# Mutating a minibinder against a YHS domain-containing protein

The starting design is a helical minibinder of 81 residues, modelled against a YHS domain-containing protein from the Terrabacteria group.

Target sequence: MPKIPFFSKHPDTATDPVCKMDVDVSNPNGGTHEHDGETYYFCAPGCRVAFSKEPAKYLDPNFEGMHM

Starting design: SELKKLVNFWKKKLKEFQPDEIADKAAKILDAAAVDDGAVDKVLDAIDDLKKVGVSPAMVKKMKDNLKKFVANGKKWKPPS

The two are predicted to dock like this:
């Protein structure tokens, strides 16, 4: 939910689709992965690899984050 | 043991959200720390070490929250519904 225009987040951040953390796009600790022409940014390597194996799972609007 | 139940819950979540290599390294770190139900401080230290092997900081935070609830519940683990 916290998007750049609504909460005045830094314009250089993106949300990791697996863990839902905001990530600095200029220095993503987990790297990047391209899917369907879109670039995704990750907080940790584990999230990047998990996303790369199952992108539809983490992009599903019903996925609300890592339920634990 | 109850602490081992919590660790086993984490191992399942690691396999669900992290690649196998990272999940296996994390499981070894957690297993080594959970020596008995009183090993809460050792498990907390182990959770912090998981970032070093590539586990998401968000997952580390969730594990710390789980451990806090475990202690608050008299050292009993109740999986989320």
């Amino acid at each position: 939910m916290p998007k750049i225009p609504f909460f005045s987040k830094h314009p250089d951040t993106a949300t990791d689709p697996v863990c839902k953390m905001d990530v600095d796009v200029s220095n993503p600790n987990g790297g990047t992965h391209e899917h369907d022409g879109e670039t995704y940014y990750f907080c940790a390597p584990g999230c990047r690899v998990a996303f790369s194996k199952e992108p539809a799972k983490y992009l599903d609007p019903n996925f609300e984050g890592m339920h634990m | 043991s109850e602490l081992k139940k919590l660790v086993n819950f984490w191992k399942k979540k690691l396999k669900e959200f992290q690649p196998d290599e990272i999940a296996d390294k994390a499981a070894k770190i957690l297993d080594a720390a959970a020596v008995d139900d009183g090993a809460v401080d050792k498990v907390l230290d182990a959770i912090d070490d998981l970032k070093k092997v590539g586990v998401s900081p968000a997952m580390v935070k969730k594990m710390k929250d789980n451990l806090k609830k475990f202690v608050a519940n008299g050292k009993k683990w109740k999986p989320p519904s």

The binder's first and fourth helices gather around target Met66, His67 and Met68. The first also reaches target Lys57 and Phe63, and the fourth meets target Cys19, Met21 and Cys43. Two binder loops lie against the target helix bearing Gly46.

All structures and effects on binding described here are computed predictions, not laboratory measurements. Each trial mutates the baseline, meaning the best design so far.

## Trial 1

Problem: Binder Val35 sits in a loop with no steady target contact. Is the V35D variant predicted to bind more tightly or more loosely than the baseline?

Solution: Neither; it fares about as well, and the baseline stays. Asp35 makes no lasting contact either, which probably explains the indifference.

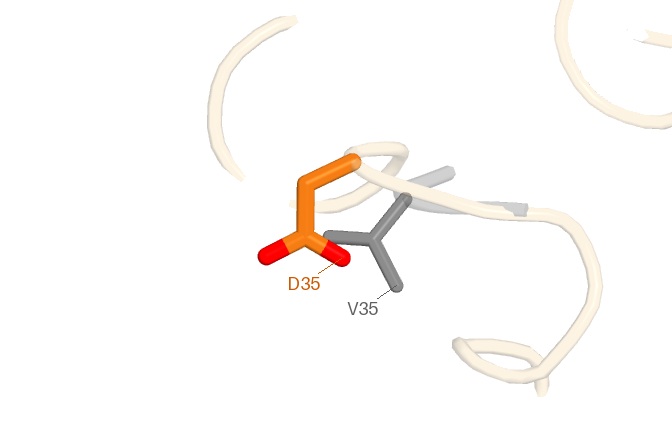
V35D, with the old side chain gray and the new one orange; target residues, blue in close-ups, are too distant to appear here. In every panel, a dashed line is a polar contact in that particular model; a bond that most other predictions lack is treated as absent in the text.

## Trial 2

Problem: Binder Glu16, in helix 1, hydrogen-bonds through its backbone to target Lys57. If you tried E16V, what would you anticipate?

Solution: A decline in predicted binding. The variant cannot be placed reliably on the target. Although the original bond uses the backbone, a negative side chain may be useful near the lysine.

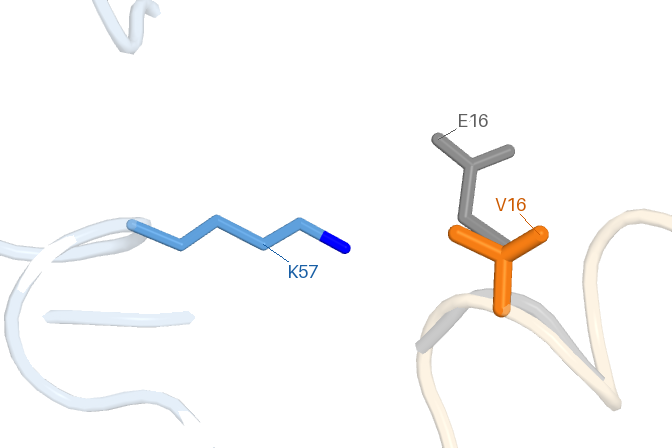
E16V laid onto the earlier design's pose, beside target Lys57.

## Trial 3

Problem: E16K replaces the same binder glutamate, the partner of target Lys57. True or false: it weakens predicted binding.

Solution: True. Again the binding arrangement is uncertain. Repulsion between the two lysines is plausible, though the valine result suggests that losing glutamate is costly in itself.

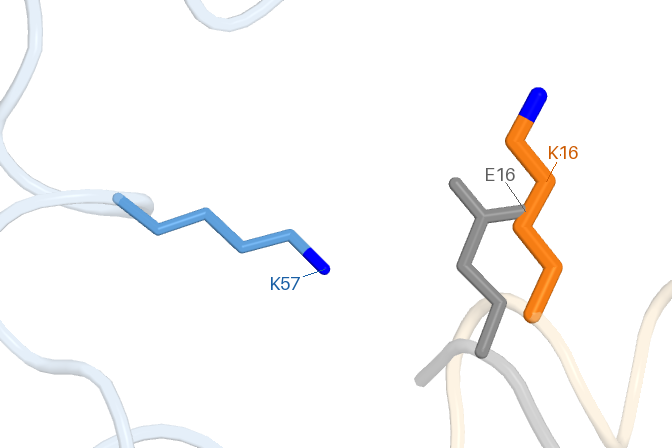
E16K with target Lys57.

## Trial 4

Problem: Binder Pro57, in helix 4, rests against target Met21 and Cys43. Is P57A likely to hurt the interaction?

Solution: Yes, it is predicted to hurt, and no dependable placement emerges. Proline's ring may supply both nonpolar surface and rigidity that alanine lacks.

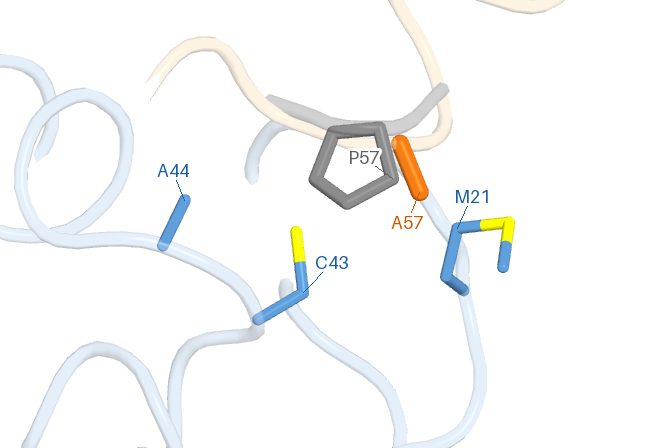
P57A with target Met21, Cys43 and Ala44.

## Trial 5

Problem: Binder Lys62, in helix 4, lies along target Met66 and Met68 and hydrogen-bonds to the Met66 backbone. Does predicted binding get worse or better with K62F?

Solution: Worse, with no clear docking position. Phenylalanine often suits methionine, but its rigid ring may fit poorly where a flexible chain lay, and it cannot donate that hydrogen bond.

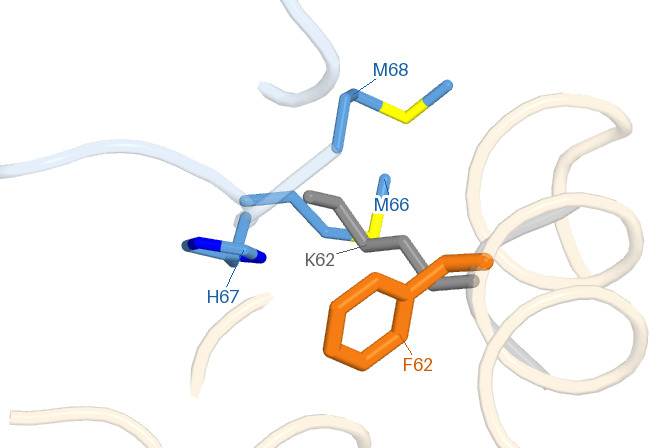
K62F with target Met66, His67 and Met68.

## Trial 6

Problem: Binder Phe17, in helix 1, nestles against target Phe63 and Met66. Does F17Y make modelled binding tighter or looser?

Solution: Tighter, and F17Y joins the baseline. Tyr17 keeps both contacts and adds a hydrogen bond to the backbone of target His67. The hydroxyl probably anchors a ring that already fits.

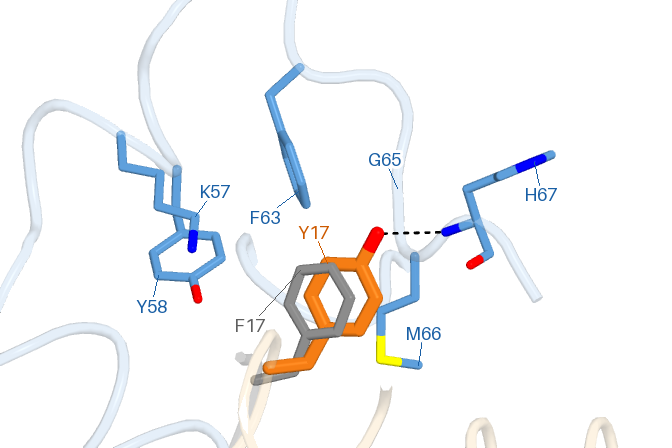
F17Y among target residues including Phe63, Met66 and His67.

## Trial 7

Problem: Binder Pro19, in a loop, touches target Gly46, Val49 and Ala50 in this baseline. What would you expect from P19D?

Solution: A large predicted improvement, which is carried forward. Asp19 keeps the Val49 contact, forms a backbone-to-backbone hydrogen bond with Gly46 and makes a salt bridge with target Lys53. Elsewhere, the backbone of binder Glu16 bonds to target Tyr58, and binder Ile22 meets target Pro45. Replacing proline frees a backbone NH and relaxes the loop, which may help the whole region settle.

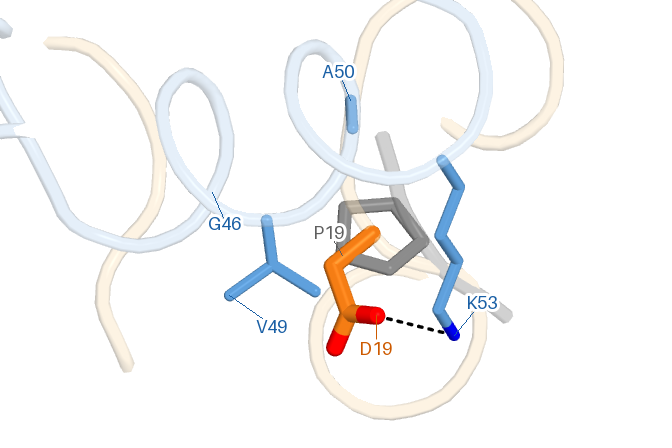
P19D with target Gly46, Val49, Ala50 and Lys53.

## Trial 8

Problem: Binder Tyr17 contacts target Phe63 and Met66 and bonds to the His67 backbone. True or false: Y17K gives a weaker predicted binder.

Solution: True, and by a wide margin. The modelled complex becomes unreliable. Lysine probably cannot replace a broad aromatic face between these nonpolar side chains.

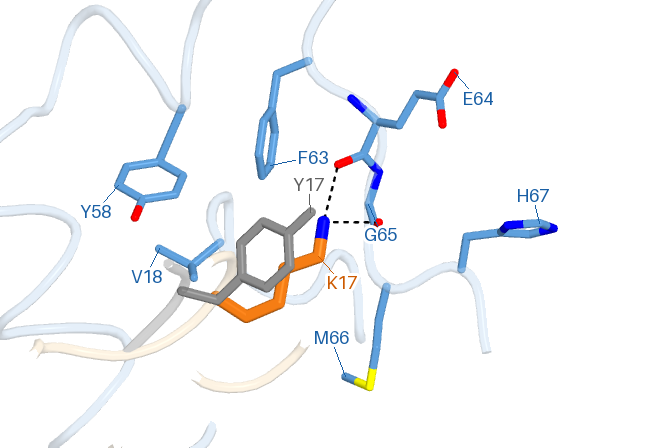
Y17K among target residues including Tyr58, Phe63, Met66 and His67.

## Trial 9

Problem: The backbone of binder Glu16 now bonds to target Lys57 and Tyr58. Is E16R likely to harm binding?

Solution: Yes, the predicted harm is large. Arg16 only grazes those two residues. As with valine and lysine, the result fits a preference for negative charge near Lys57.

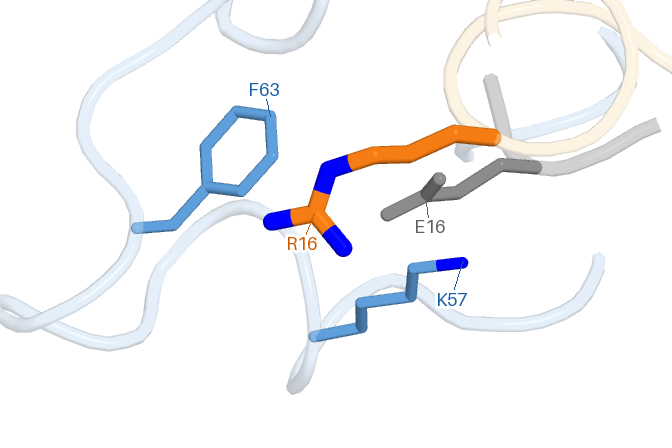
E16R with target Lys57 and Phe63.

## Trial 10

Problem: Binder Lys13, in helix 1, bonds to the backbone of target His67 and leans on Met68. Is predicted binding better or worse with K13M?

Solution: Worse. Met13 keeps the Met68 contact but loses the hydrogen bond, and binder Tyr17 loses its own bond to His67. Lysine's amino group may hold this target loop in place for its neighbour.

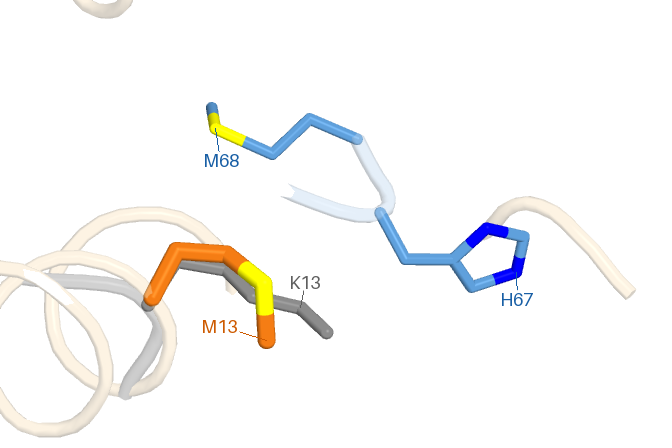
K13M with target His67 and Met68.

## Trial 11

Problem: Binder Val55, in a loop, just brushes target Ala44. Should the V55A variant bind more tightly or more loosely?

Solution: More loosely, according to the prediction. Ala55 brushes Ala44 much as valine does, so the contacts do not explain the loss.

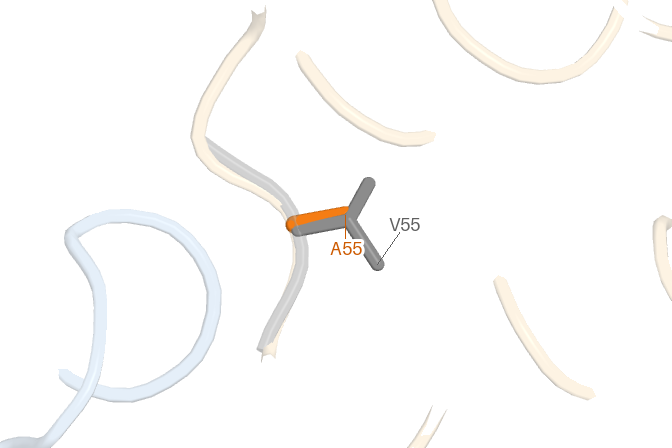
V55A, with no target residue near enough to draw.

## Trial 12

Problem: Binder Asp19 engages target Gly46, Val49 and Lys53. What outcome would you anticipate for D19S?

Solution: Essentially no predicted change, so Asp19 stays. Ser19 retains only the Val49 contact. Binder Glu16 trades its backbone bond to target Lys57 for a salt bridge, and binder Tyr17 gains contact with target Tyr58. These shifts may compensate, or the earlier gain may owe more to removing proline than to adding charge.

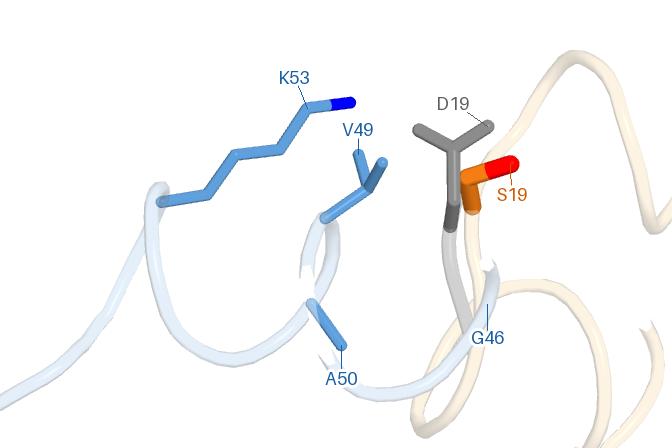
D19S with target Gly46, Val49, Ala50 and Lys53.

## Trial 13

Problem: Binder Met59, in helix 4, presses against target Met66 and Met68. True or false: M59Q weakens modelled binding.

Solution: True, it becomes far weaker, and the binder finds no convincing position. Glutamine is similar in length, so its polar amide is the likely misfit beside two methionines.

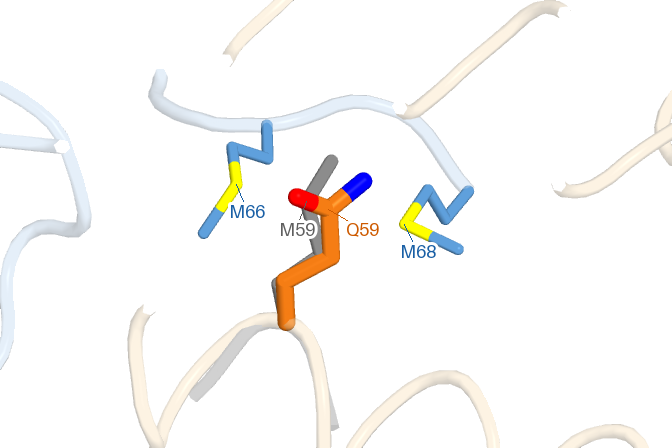
M59Q with target Met66 and Met68.

## Trial 14

Problem: Binder Asp20, at the start of helix 2, has no consistent target contact. Is D20P likely to hurt the interaction?

Solution: No, it is predicted to help, and it enters the baseline. Pro20 rests against target Lys53, while binder Asp19 loses its salt bridge to that residue. Proline often suits a helix's first turn, and may steady this one while offering its ring to the lysine's hydrocarbon chain.

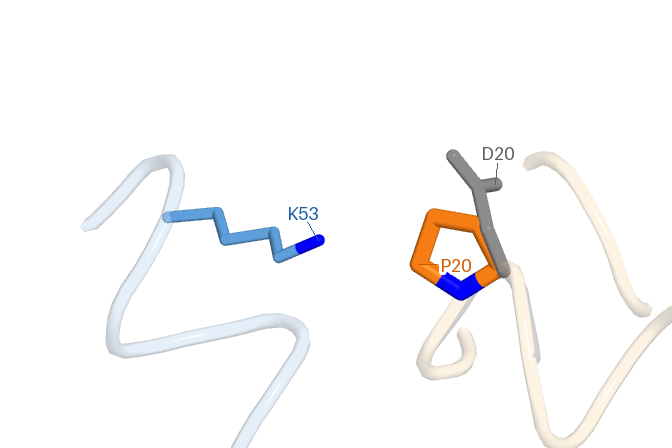
D20P with target Lys53.

## Trial 15

Problem: Binder Pro80, in the C-terminal tail, touches target His67 and Met68. Does predicted binding get worse or better with P80F?

Solution: Most likely neither, and Pro80 stays. Phe80 touches the same residues, while binder Ser81 loses its backbone bond to His67. The larger ring seems to offer no net advantage.

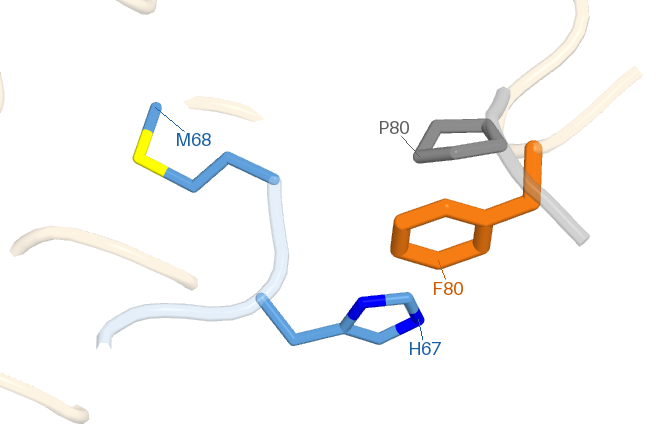
P80F with target His67 and Met68.

## Trial 16

Problem: Binder Glu16 still bonds through its backbone to target Lys57 and Tyr58. On the present baseline, does E16K tighten or loosen predicted binding?

Solution: It loosens it greatly. Lys16 keeps only the Lys57 bond. Target Lys53 leaves binder Pro20 and regains its salt bridge with Asp19, while binder Ala58 picks up target Met21. Reversing the charge near Lys57 again seems unfavorable.

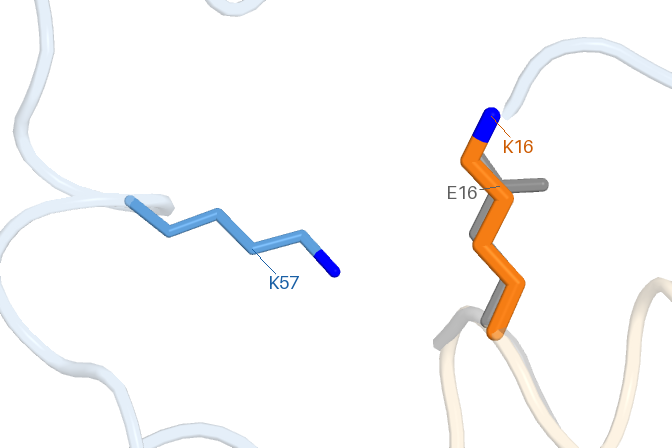
E16K beside target Lys57.

## Trial 17

Problem: Binder Asn66, in helix 4, makes only glancing contact with target Met68. If you tried N66Q, what would you expect?

Solution: A steep predicted decline. Gln66 still only skims Met68, but binder Pro20, Pro80 and Ser81 lose their respective contacts with target Lys53, Met68 and His67. The longer side chain may displace the tail, though its own contacts offer no explanation.

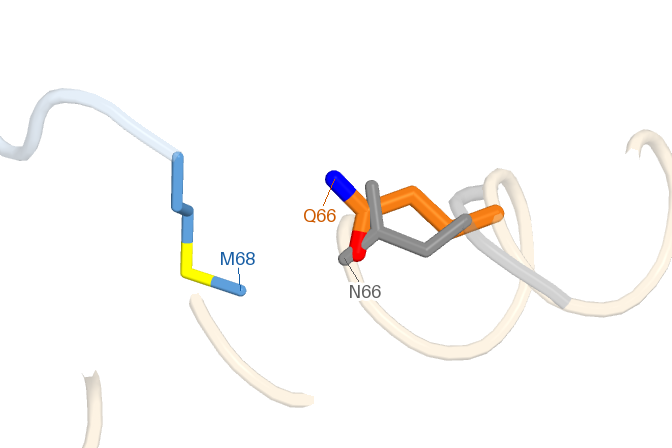
N66Q with target Met68.

## Trial 18

Problem: Binder Phe9, in helix 1, lies against target Met68. True or false: F9A makes predicted binding weaker.

Solution: True, much weaker. Ala9 has no steady hold on the target. Binder Ala58 gains target Met21, but binder Pro20 and Ser81 lose their links to target Lys53 and His67. Removing the ring probably opens one wall of the pocket around Met68.

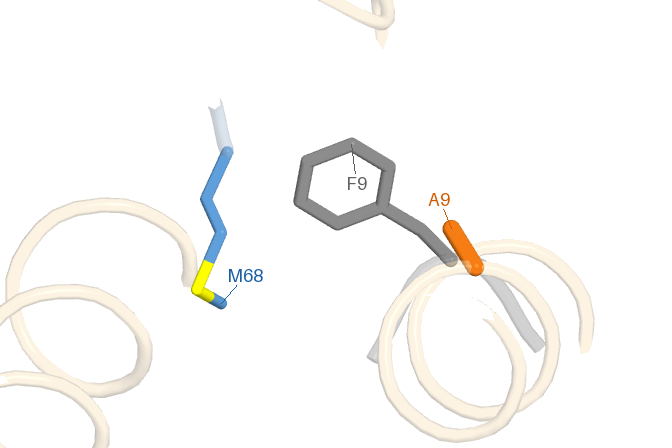
F9A with target Met68.

## The final design and what this target wants

The best design carries F17Y/P19D/D20P. It is predicted to bind far better than the starting design, with a confidently modelled interface.

Final design: SELKKLVNFWKKKLKEYQDPEIADKAAKILDAAAVDDGAVDKVLDAIDDLKKVGVSPAMVKKMKDNLKKFVANGKKWKPPS

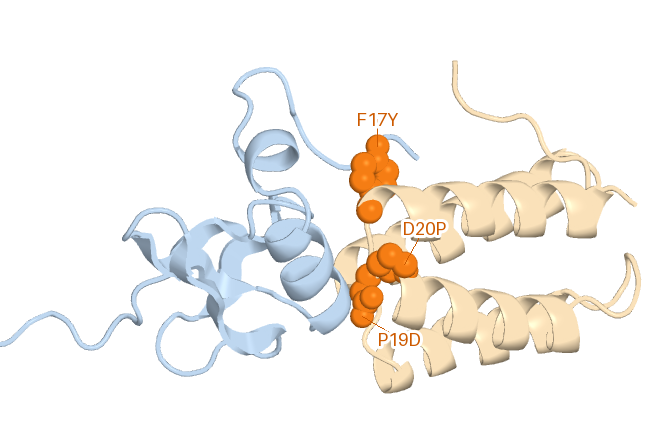
The whole final complex, with the target pale blue, the binder pale orange and the side chains of F17Y/P19D/D20P as orange spheres.

The predictions favor a nonpolar cradle for target Phe63, Met66 and Met68, built from binder Phe9, Met59 and an aromatic residue at position 17. Tyrosine does best there among those tried, joining Lys13 in bonding to the target His67 backbone. Binder Lys62 lines the same patch, and Pro57 meets target Cys43.

Along the target's helices, they favor glutamate at binder position 16, a small polar residue such as aspartate or serine at 19, and proline at 20. Positions 35 and 80 each tolerate the one substitution tried.

They argue against valine or a positive charge at binder position 16, lysine at 17, proline at 19, a polar amide at 59, an aromatic ring at 62, losing the hydrogen-bond donor at 13, and trimming 9 or 57 to alanine. They also favor keeping Val55 and Asn66, even though both hardly touch the target.